# Exploring a nanobody's interface with a ParB N-terminal domain-containing protein

The surface this nanobody covers is built from two helical stretches, neighboring loops and short segments of strand. It mixes glutamates and aspartates with nonpolar side chains such as methionine and valine. It belongs to a ParB N-terminal domain-containing protein from an Alphaproteobacteria bacterium, and the sequence here may represent just one domain.

Target sequence: MVMEAEDFKIDDIYVPVKLKKSFEEANVEKFTDLLMADEQLAPVLIRKDPKKGFVLVKGVHRLEACREVGDVTIKGFLVQARLL

Starting nanobody: DVQLVESGGGLVQPGGSLRLSCAASGRAISDYAMGWFRQAPGKAREFVVAITIRGRTYDAVSLEGRFTISRDNAKNTVYLQINSLRPEDTAVYYCASRQRPSGESVLTPEGFDYWGQGTLVTVSS

The two are predicted to dock like this:
Amino acid sequence: MVMEAEDFKIDDIYVPVKLKKSFEEANVEKFTDLLMADEQLAPVLIRKDPKKGFVLVKGVHRLEACREVGDVTIKGFLVQARLL
Amino acid sequence: DVQLVESGGGLVQPGGSLRLSCAASGRAISDYAMGWFRQAPGKAREFVVAITIRGRTYDAVSLEGRFTISRDNAKNTVYLQINSLRPEDTAVYYCASRQRPSGESVLTPEGFDYWGQGTLVTVSS
């Protein structure tokens, strides 16, 4: 079984408070430097929630780095909630 | 959409300095990564500098740090400071903004969506 990364609109992704608490600016800068060196980033993990829509499971620093360089979408794997 | 208008180009002597401006309208530049590119006659448009949404800057290594980008979000304007001008810096300079899907290079013209008309910088010998 091969998971396929999909494009998700960054503005459609809800970022849970738990991930915001673990946010570190230096980690965003690391990924931003990689993007500016034309490196690919690993896709983020996203789940679908009945009320919130798409919810970030993992990759808050990658999400913010993509936003920082002006991307409007990000590559992500859609995962099941119980895998959290 | 954002509209971009460059200004400040002109004739300068080698070793001089010049500050270019890029006035934006239609949308706030605080939401965009912005860049400067240049194109000499007969050459491809090339990357000069970029600034991220939070203000981190990146420049072409070949330009030896002589080019500095900055932004003033209150004036909706991006600047390019060019120091130690050389005759090979003669080119049309373009301001650009980026709203591309992920995976598009941020160092090439193809990675930018909106462009100004350009402003000519001529460095006379």

Each step makes one substitution in the binder's recognition loops (CDR1, CDR2 and CDR3) and compares the result with the parent, the best design so far. All structures and outcomes are computed predictions, and none has been checked by experiment.

## Step 1: Threonine 52 to asparagine

Thr52, in CDR2, rests against target Glu68 and hydrogen-bonds to it. Asparagine is predicted to weaken binding greatly, so the starting design remains the parent. The variant cannot be placed reliably on the target, leaving its contacts unknown. Threonine's short, branched shape may be what holds a hydroxyl in the right place.

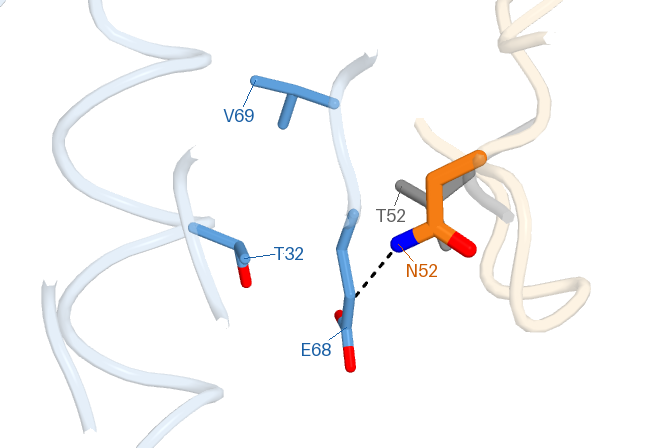
Threonine 52 (gray) to asparagine (orange), with target Thr32, Glu68 and Val69 in blue. Here and below, any dashes link polar atoms that lie close in one sampled model; some don't hold up in repeat predictions, and the text doesn't count them.

## Step 2: Isoleucine 53 to tyrosine

Ile53, in CDR2, touches target Glu68, and their backbones share a hydrogen bond. Tyrosine is predicted to be harmless but brings no gain, and it is not kept. It preserves those contacts, meets target Arg67 and hydrogen-bonds to target Glu64. Salt bridges from binder Arg54 and Arg56 are lost or rearranged, so gains and losses may cancel.

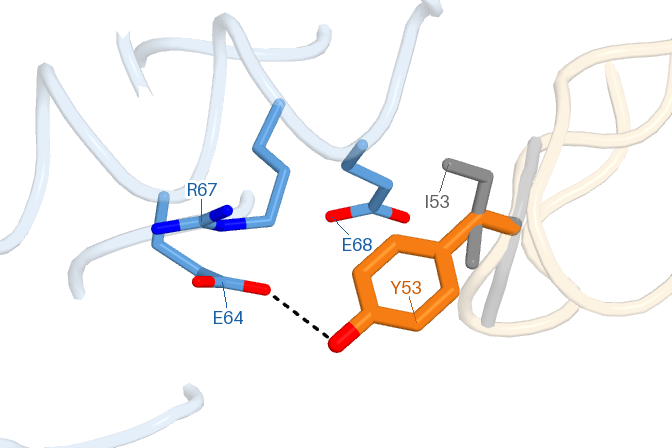
Isoleucine 53 to tyrosine, with target Glu64, Arg67 and Glu68.

## Step 3: Serine 105 to aspartate

Ser105, in CDR3, hydrogen-bonds to Asp38 in a target loop. The aspartate variant is a poorer predicted binder and is set aside. Its modelled position is uncertain, but replacing a hydrogen-bond donor with a negative charge probably repels the target's carboxylate.

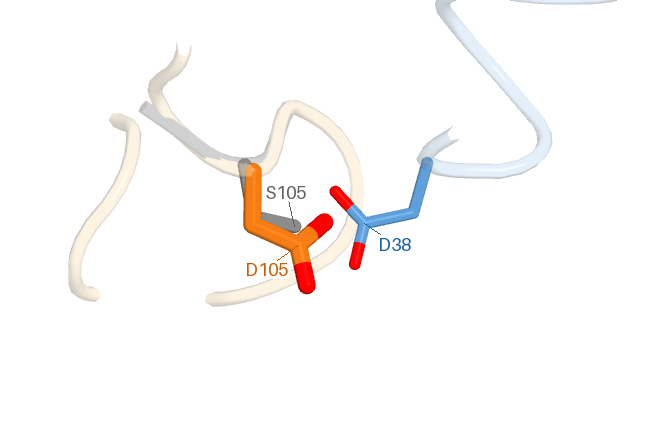
Serine 105 to aspartate, with target Asp38.

## Step 4: Tyrosine 58 to lysine

Tyr58, in CDR2, lies across target Thr32, Asp33 and Met36, with a hydrogen bond to the aspartate. Lysine is predicted to strengthen binding, and this variant becomes the parent.

Lys58 touches only target Met36. Binder Thr52 also gains contact with that methionine, binder Arg56 reaches target Thr32, and binder Leu107 shifts from target Met36 to Asp38. A slimmer, positive side chain may suit this acidic surface and let its neighbors settle, though it forms no salt bridge itself.

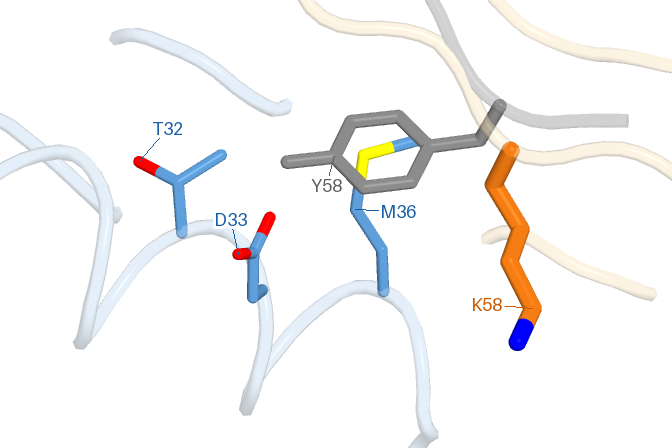
Tyrosine 58 to lysine, with target Thr32, Asp33 and Met36.

## Step 5: Leucine 107 to proline

Leu107, in CDR3, now sits against target Asp38. Proline is disfavored by the calculation, so leucine stays. The aspartate contact survives, but binder Arg98 loses touch with target Gly70, and binder Ser102 with target Asp71. Proline restricts the backbone and may thereby disturb the rest of the loop.

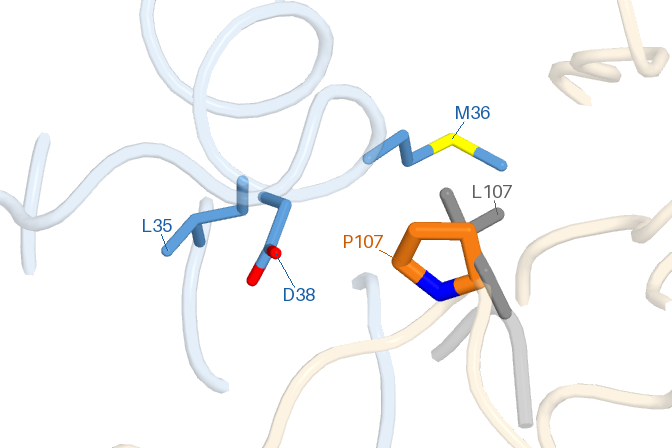
Leucine 107 to proline, with target Leu35, Met36 and Asp38.

## Step 6: Arginine 56 to leucine

Arg56, in CDR2, touches target Glu29 and Thr32 and forms salt bridges with target Glu29 and Asp33. Leucine is expected to reduce affinity and is dropped. It still meets the glutamate and threonine but cannot form salt bridges, which suggests that charge matters here. Binder Ser102 also loses contact with target Asp71.

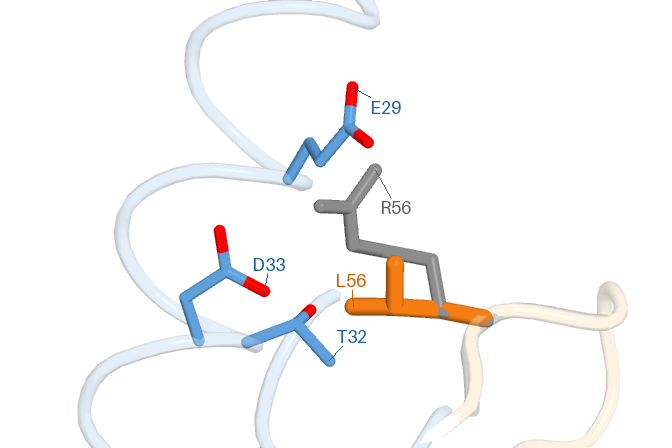
Arginine 56 to leucine, with target Glu29, Thr32 and Asp33.

## Step 7: Threonine 52 to asparagine, alongside Lys58

In this parent, binder Thr52 touches target Met36 as well as its hydrogen-bond partner, target Glu68. Asparagine again gives a far poorer predicted binder and is discarded. With no reliable model of the complex, the cause is uncertain, but the preference for threonine holds in both backgrounds.

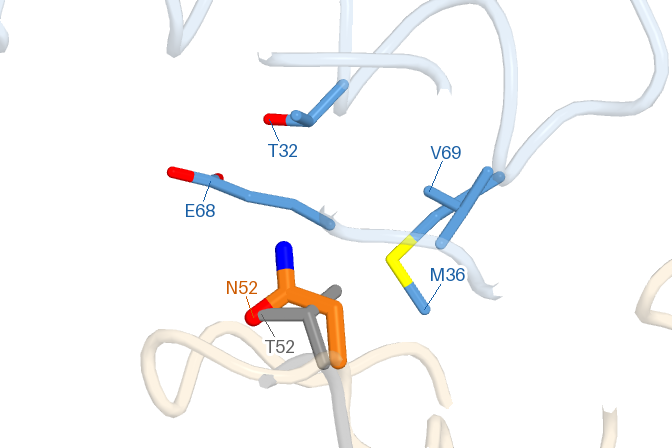
Threonine 52 to asparagine, with target Thr32, Met36, Glu68 and Val69.

## Step 8: Alanine 33 to leucine

Ala33, in CDR1, makes a nonpolar contact with target Val69. Leucine is favored by the calculation and joins Lys58 in the parent.

Leu33 meets the same valine, and its larger side chain plausibly shields more of it from water. Elsewhere, binder Leu107 returns from target Asp38 to Met36, while binder Arg56 and Arg98 lose contact with target Thr32 and Gly70, respectively.

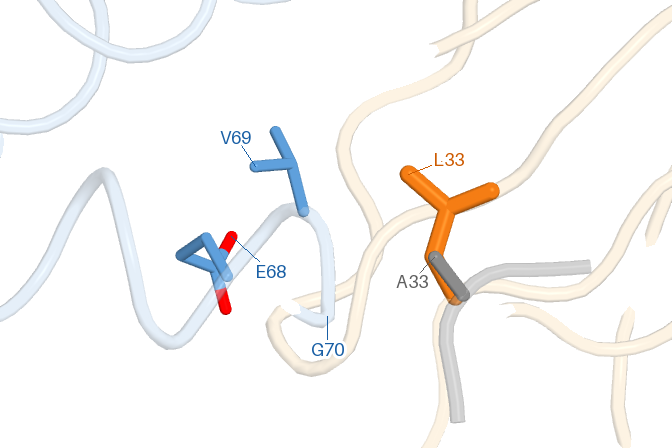
Alanine 33 to leucine, with target Glu68, Val69 and Gly70.

## Step 9: Leucine 107 to proline, alongside Leu33

Binder Leu107 now leans on target Met36. Here proline is predicted to be very harmful, and the parent stands. Pro107 touches target Asp38 instead, binder Val106 loses target Val69, and binder Arg56 loses its salt bridge to target Asp33. Giving up nonpolar contacts may explain the larger penalty this time.

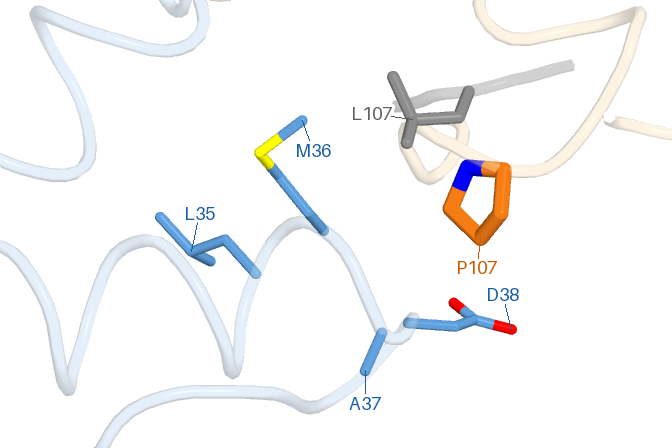
Leucine 107 to proline, with target Leu35, Met36, Ala37 and Asp38.

## Step 10: Arginine 54 to tyrosine

Arg54, in CDR2, forms salt bridges with target Glu25, Glu64 and Glu68 and also touches target Phe23. Tyrosine is expected to enhance affinity and is carried forward with Leu33 and Lys58.

The ring lies against target Glu64 and Glu68 and hydrogen-bonds to the former. Binder Arg56 trades its salt bridge with target Asp33 for one with Glu68. The ring may cover the glutamates' carbon chains well while that neighboring arginine takes over some charge pairing.

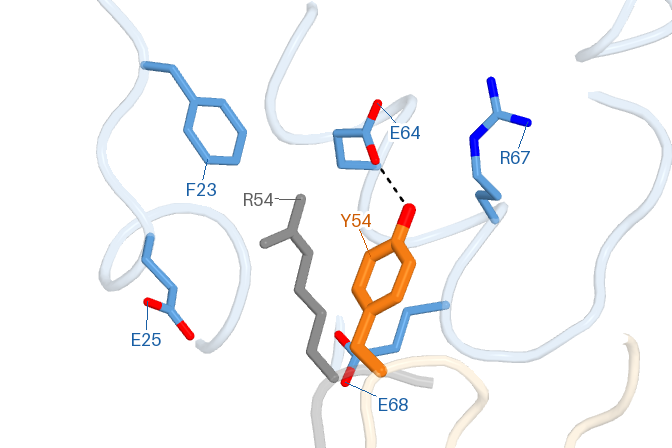
Arginine 54 to tyrosine, with target Phe23, Glu25, Glu64 and Glu68.

## Step 11: Arginine 56 to tyrosine

Binder Arg56 now touches target Glu29 and Glu68, forming a salt bridge with the latter. Tyrosine is predicted to weaken binding and is not adopted. It contacts target Glu29, Thr32 and Asp33 and hydrogen-bonds to the aspartate. As with leucine, neutral contacts seem unable to make up for the lost charge.

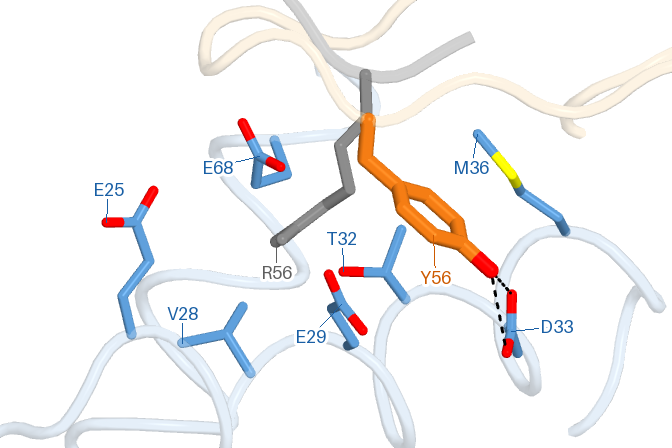
Arginine 56 to tyrosine, with target Glu29, Thr32, Asp33 and Glu68.

## Step 12: Threonine 52 to lysine

Binder Thr52 still touches target Met36 and hydrogen-bonds to target Glu68. The calculation disfavors lysine, so threonine stays. Lys52 gains a salt bridge to target Glu29 and a hydrogen bond to target Thr32, but loses the original hydrogen bond. Binder Arg56 also loses its contact with target Glu29 and its salt bridge to Glu68, suggesting that the long, positive side chains compete.

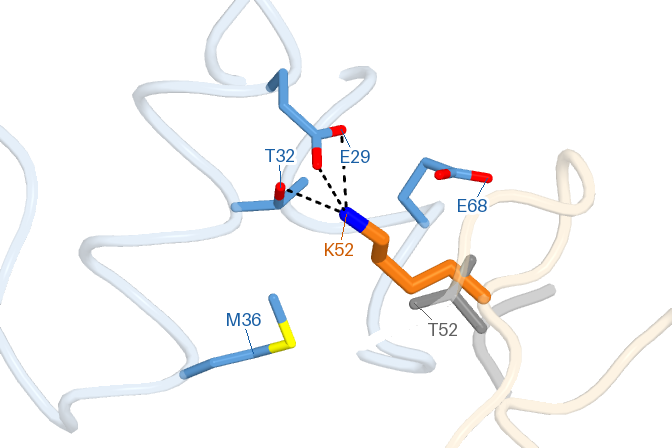
Threonine 52 to lysine, with target Glu29, Thr32, Met36 and Glu68.

## Step 13: Leucine 107 to isoleucine

Binder Leu107 rests on target Met36. Its isomer isoleucine is expected to reduce affinity and is left behind. Ile107 keeps the methionine contact and adds target Asp38, so the contacts do not explain the result. Branching nearer the backbone may suit the loop less well.

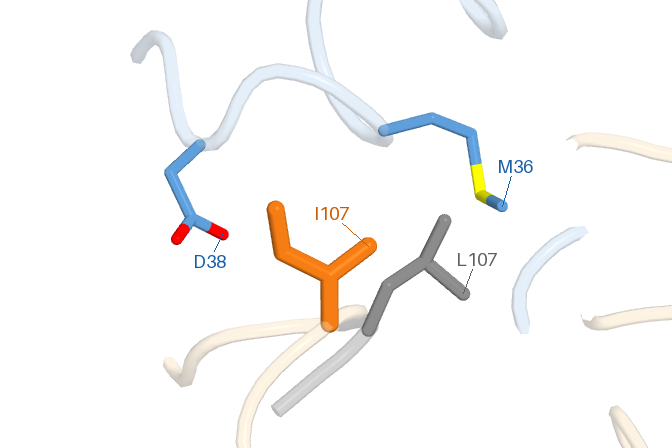
Leucine 107 to isoleucine, with target Met36 and Asp38.

## Step 14: Threonine 108 to arginine

Thr108, in CDR3, only grazes target Asp38. Arginine leaves predicted binding about the same, and the parent is retained. Arg108 is just as peripheral, so its charge probably lacks a well-placed partner.

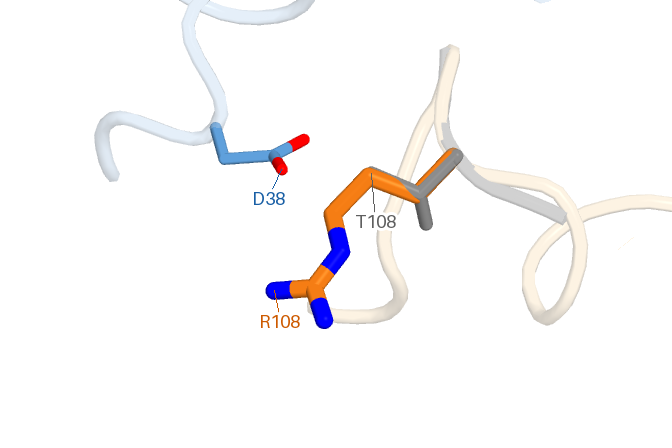
Threonine 108 to arginine, with target Asp38.

## Step 15: Tyrosine 54 to tryptophan

Binder Tyr54 covers target Glu64 and Glu68 and donates a hydrogen bond to the former. Tryptophan is predicted to be harmful and is not kept. It touches both glutamates without that bond. Either the missing hydroxyl or the bulkier ring could be responsible.

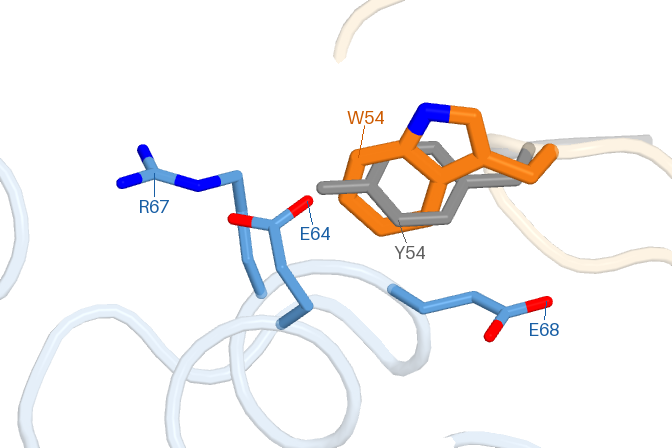
Tyrosine 54 to tryptophan, with target Glu64, Arg67 and Glu68.

## Step 16: Glutamine 99 to arginine

Gln99, in CDR3, lies against target Val72. The calculation shows no clear preference for arginine, so glutamine remains. Arg99 keeps the valine contact, and binder Ser102 regains contact with target Asp71. The carbon chain of either residue probably serves equally well.

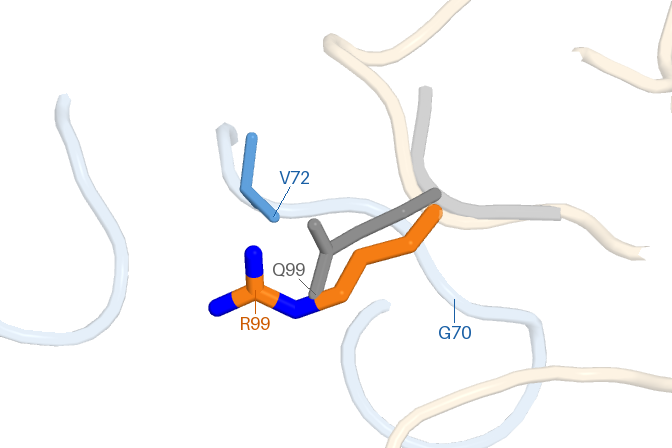
Glutamine 99 to arginine, with target Gly70 and Val72.

## Step 17: Serine 102 to glutamate

Ser102, in CDR3, hydrogen-bonds through its backbone to Thr73 in a target strand. The glutamate variant is a poorer predicted binder and is set aside. It keeps that bond and reaches target Ile74, but its carboxylate comes close to target Asp7. Repulsion likely outweighs the added contact.

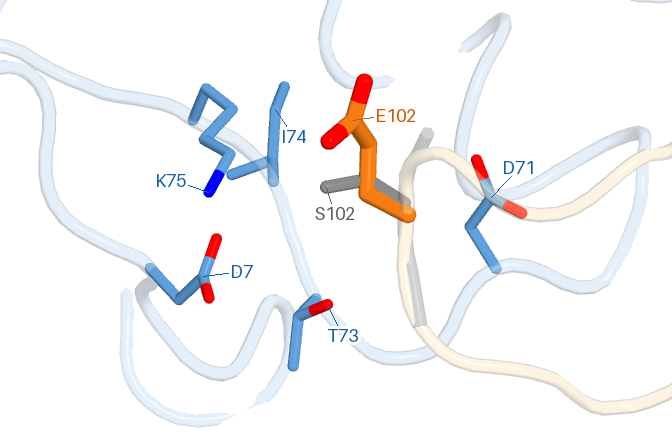
Serine 102 to glutamate, with target Asp7, Thr73 and Ile74.

## Step 18: Tyrosine 54 to phenylalanine

Binder Tyr54 offers its ring to target Glu64 and Glu68, and its hydroxyl to the former. Phenylalanine is predicted to be harmless, though no better, and tyrosine stays. The ring contacts persist without the hydrogen bond. That bond therefore seems dispensable, which points to size or shape as tryptophan's problem.

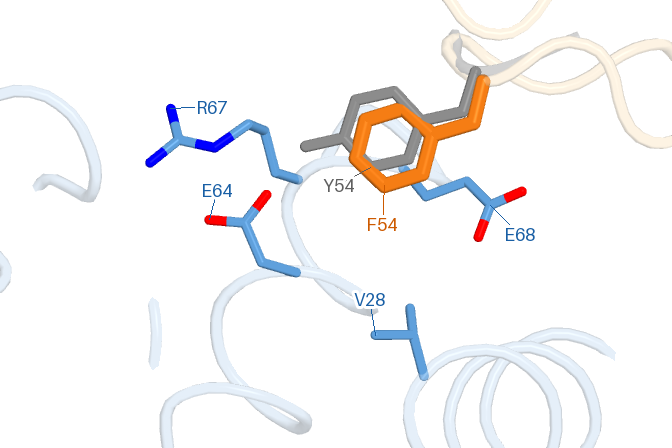
Tyrosine 54 to phenylalanine, with target Val28, Glu64, Arg67 and Glu68.

## Step 19: Serine 102 to proline

Binder Ser102 is linked to target Thr73 by its backbone hydrogen bond. Proline is predicted to weaken binding and is dropped. It touches the threonine but loses the bond, probably because proline lacks an amide hydrogen and constrains the backbone.

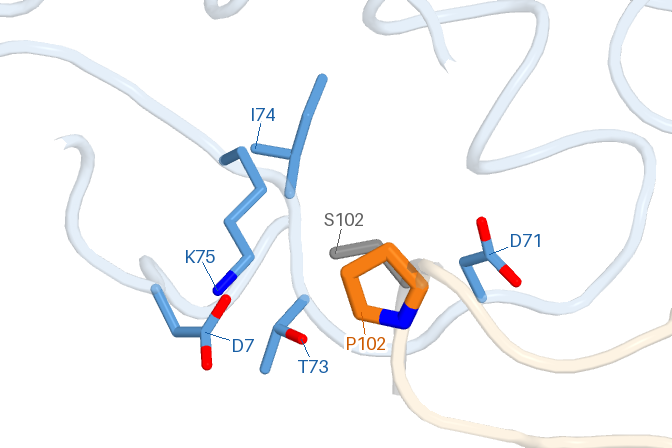
Serine 102 to proline, with target Asp71, Thr73 and Ile74.

## The resulting design

The best design combines alanine 33 to leucine, arginine 54 to tyrosine and tyrosine 58 to lysine. It is a far better predicted binder than the starting nanobody, and its interface is modelled with confidence.

Final nanobody: DVQLVESGGGLVQPGGSLRLSCAASGRAISDYLMGWFRQAPGKAREFVVAITIYGRTKDAVSLEGRFTISRDNAKNTVYLQINSLRPEDTAVYYCASRQRPSGESVLTPEGFDYWGQGTLVTVSS

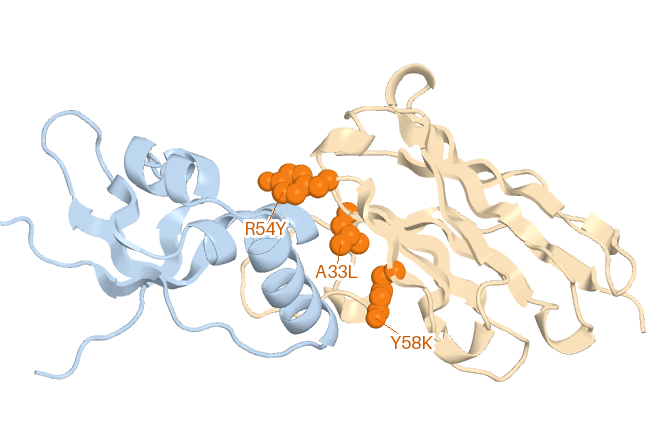
The whole final complex, with the target in pale blue, the binder in pale orange and the substituted side chains as orange spheres.

## What this target wants from a binder

Along the target's acidic helices, the predictions favor a CDR2 with threonine at 52 and arginine at 56, both engaging target Glu68. At binder position 54 they favor a single aromatic ring, tyrosine or phenylalanine, over target Glu64 and Glu68. At 58, lysine is preferred to tyrosine beside target Met36.

On the nonpolar patch, they favor leucine at binder position 33 against target Val69 and leucine at 107 against target Met36. CDR3 also supplies polar links, from Ser105 to target Asp38 and from the Ser102 backbone to target Thr73. Binder Arg98, Arg100 and Val106 contribute to the modelled interface too, but no step varies them. Positions 53, 99 and 108 tolerate the substitutions tried without benefit.

The predictions argue against acidic residues at binder positions 102 and 105, proline at 102 or 107, isoleucine at 107, asparagine or lysine at 52, tryptophan at 54, and leucine or tyrosine at 56. Even on this acidic surface, they reward positive charge only at particular positions, and extra contacts alone do not make a better predicted binder.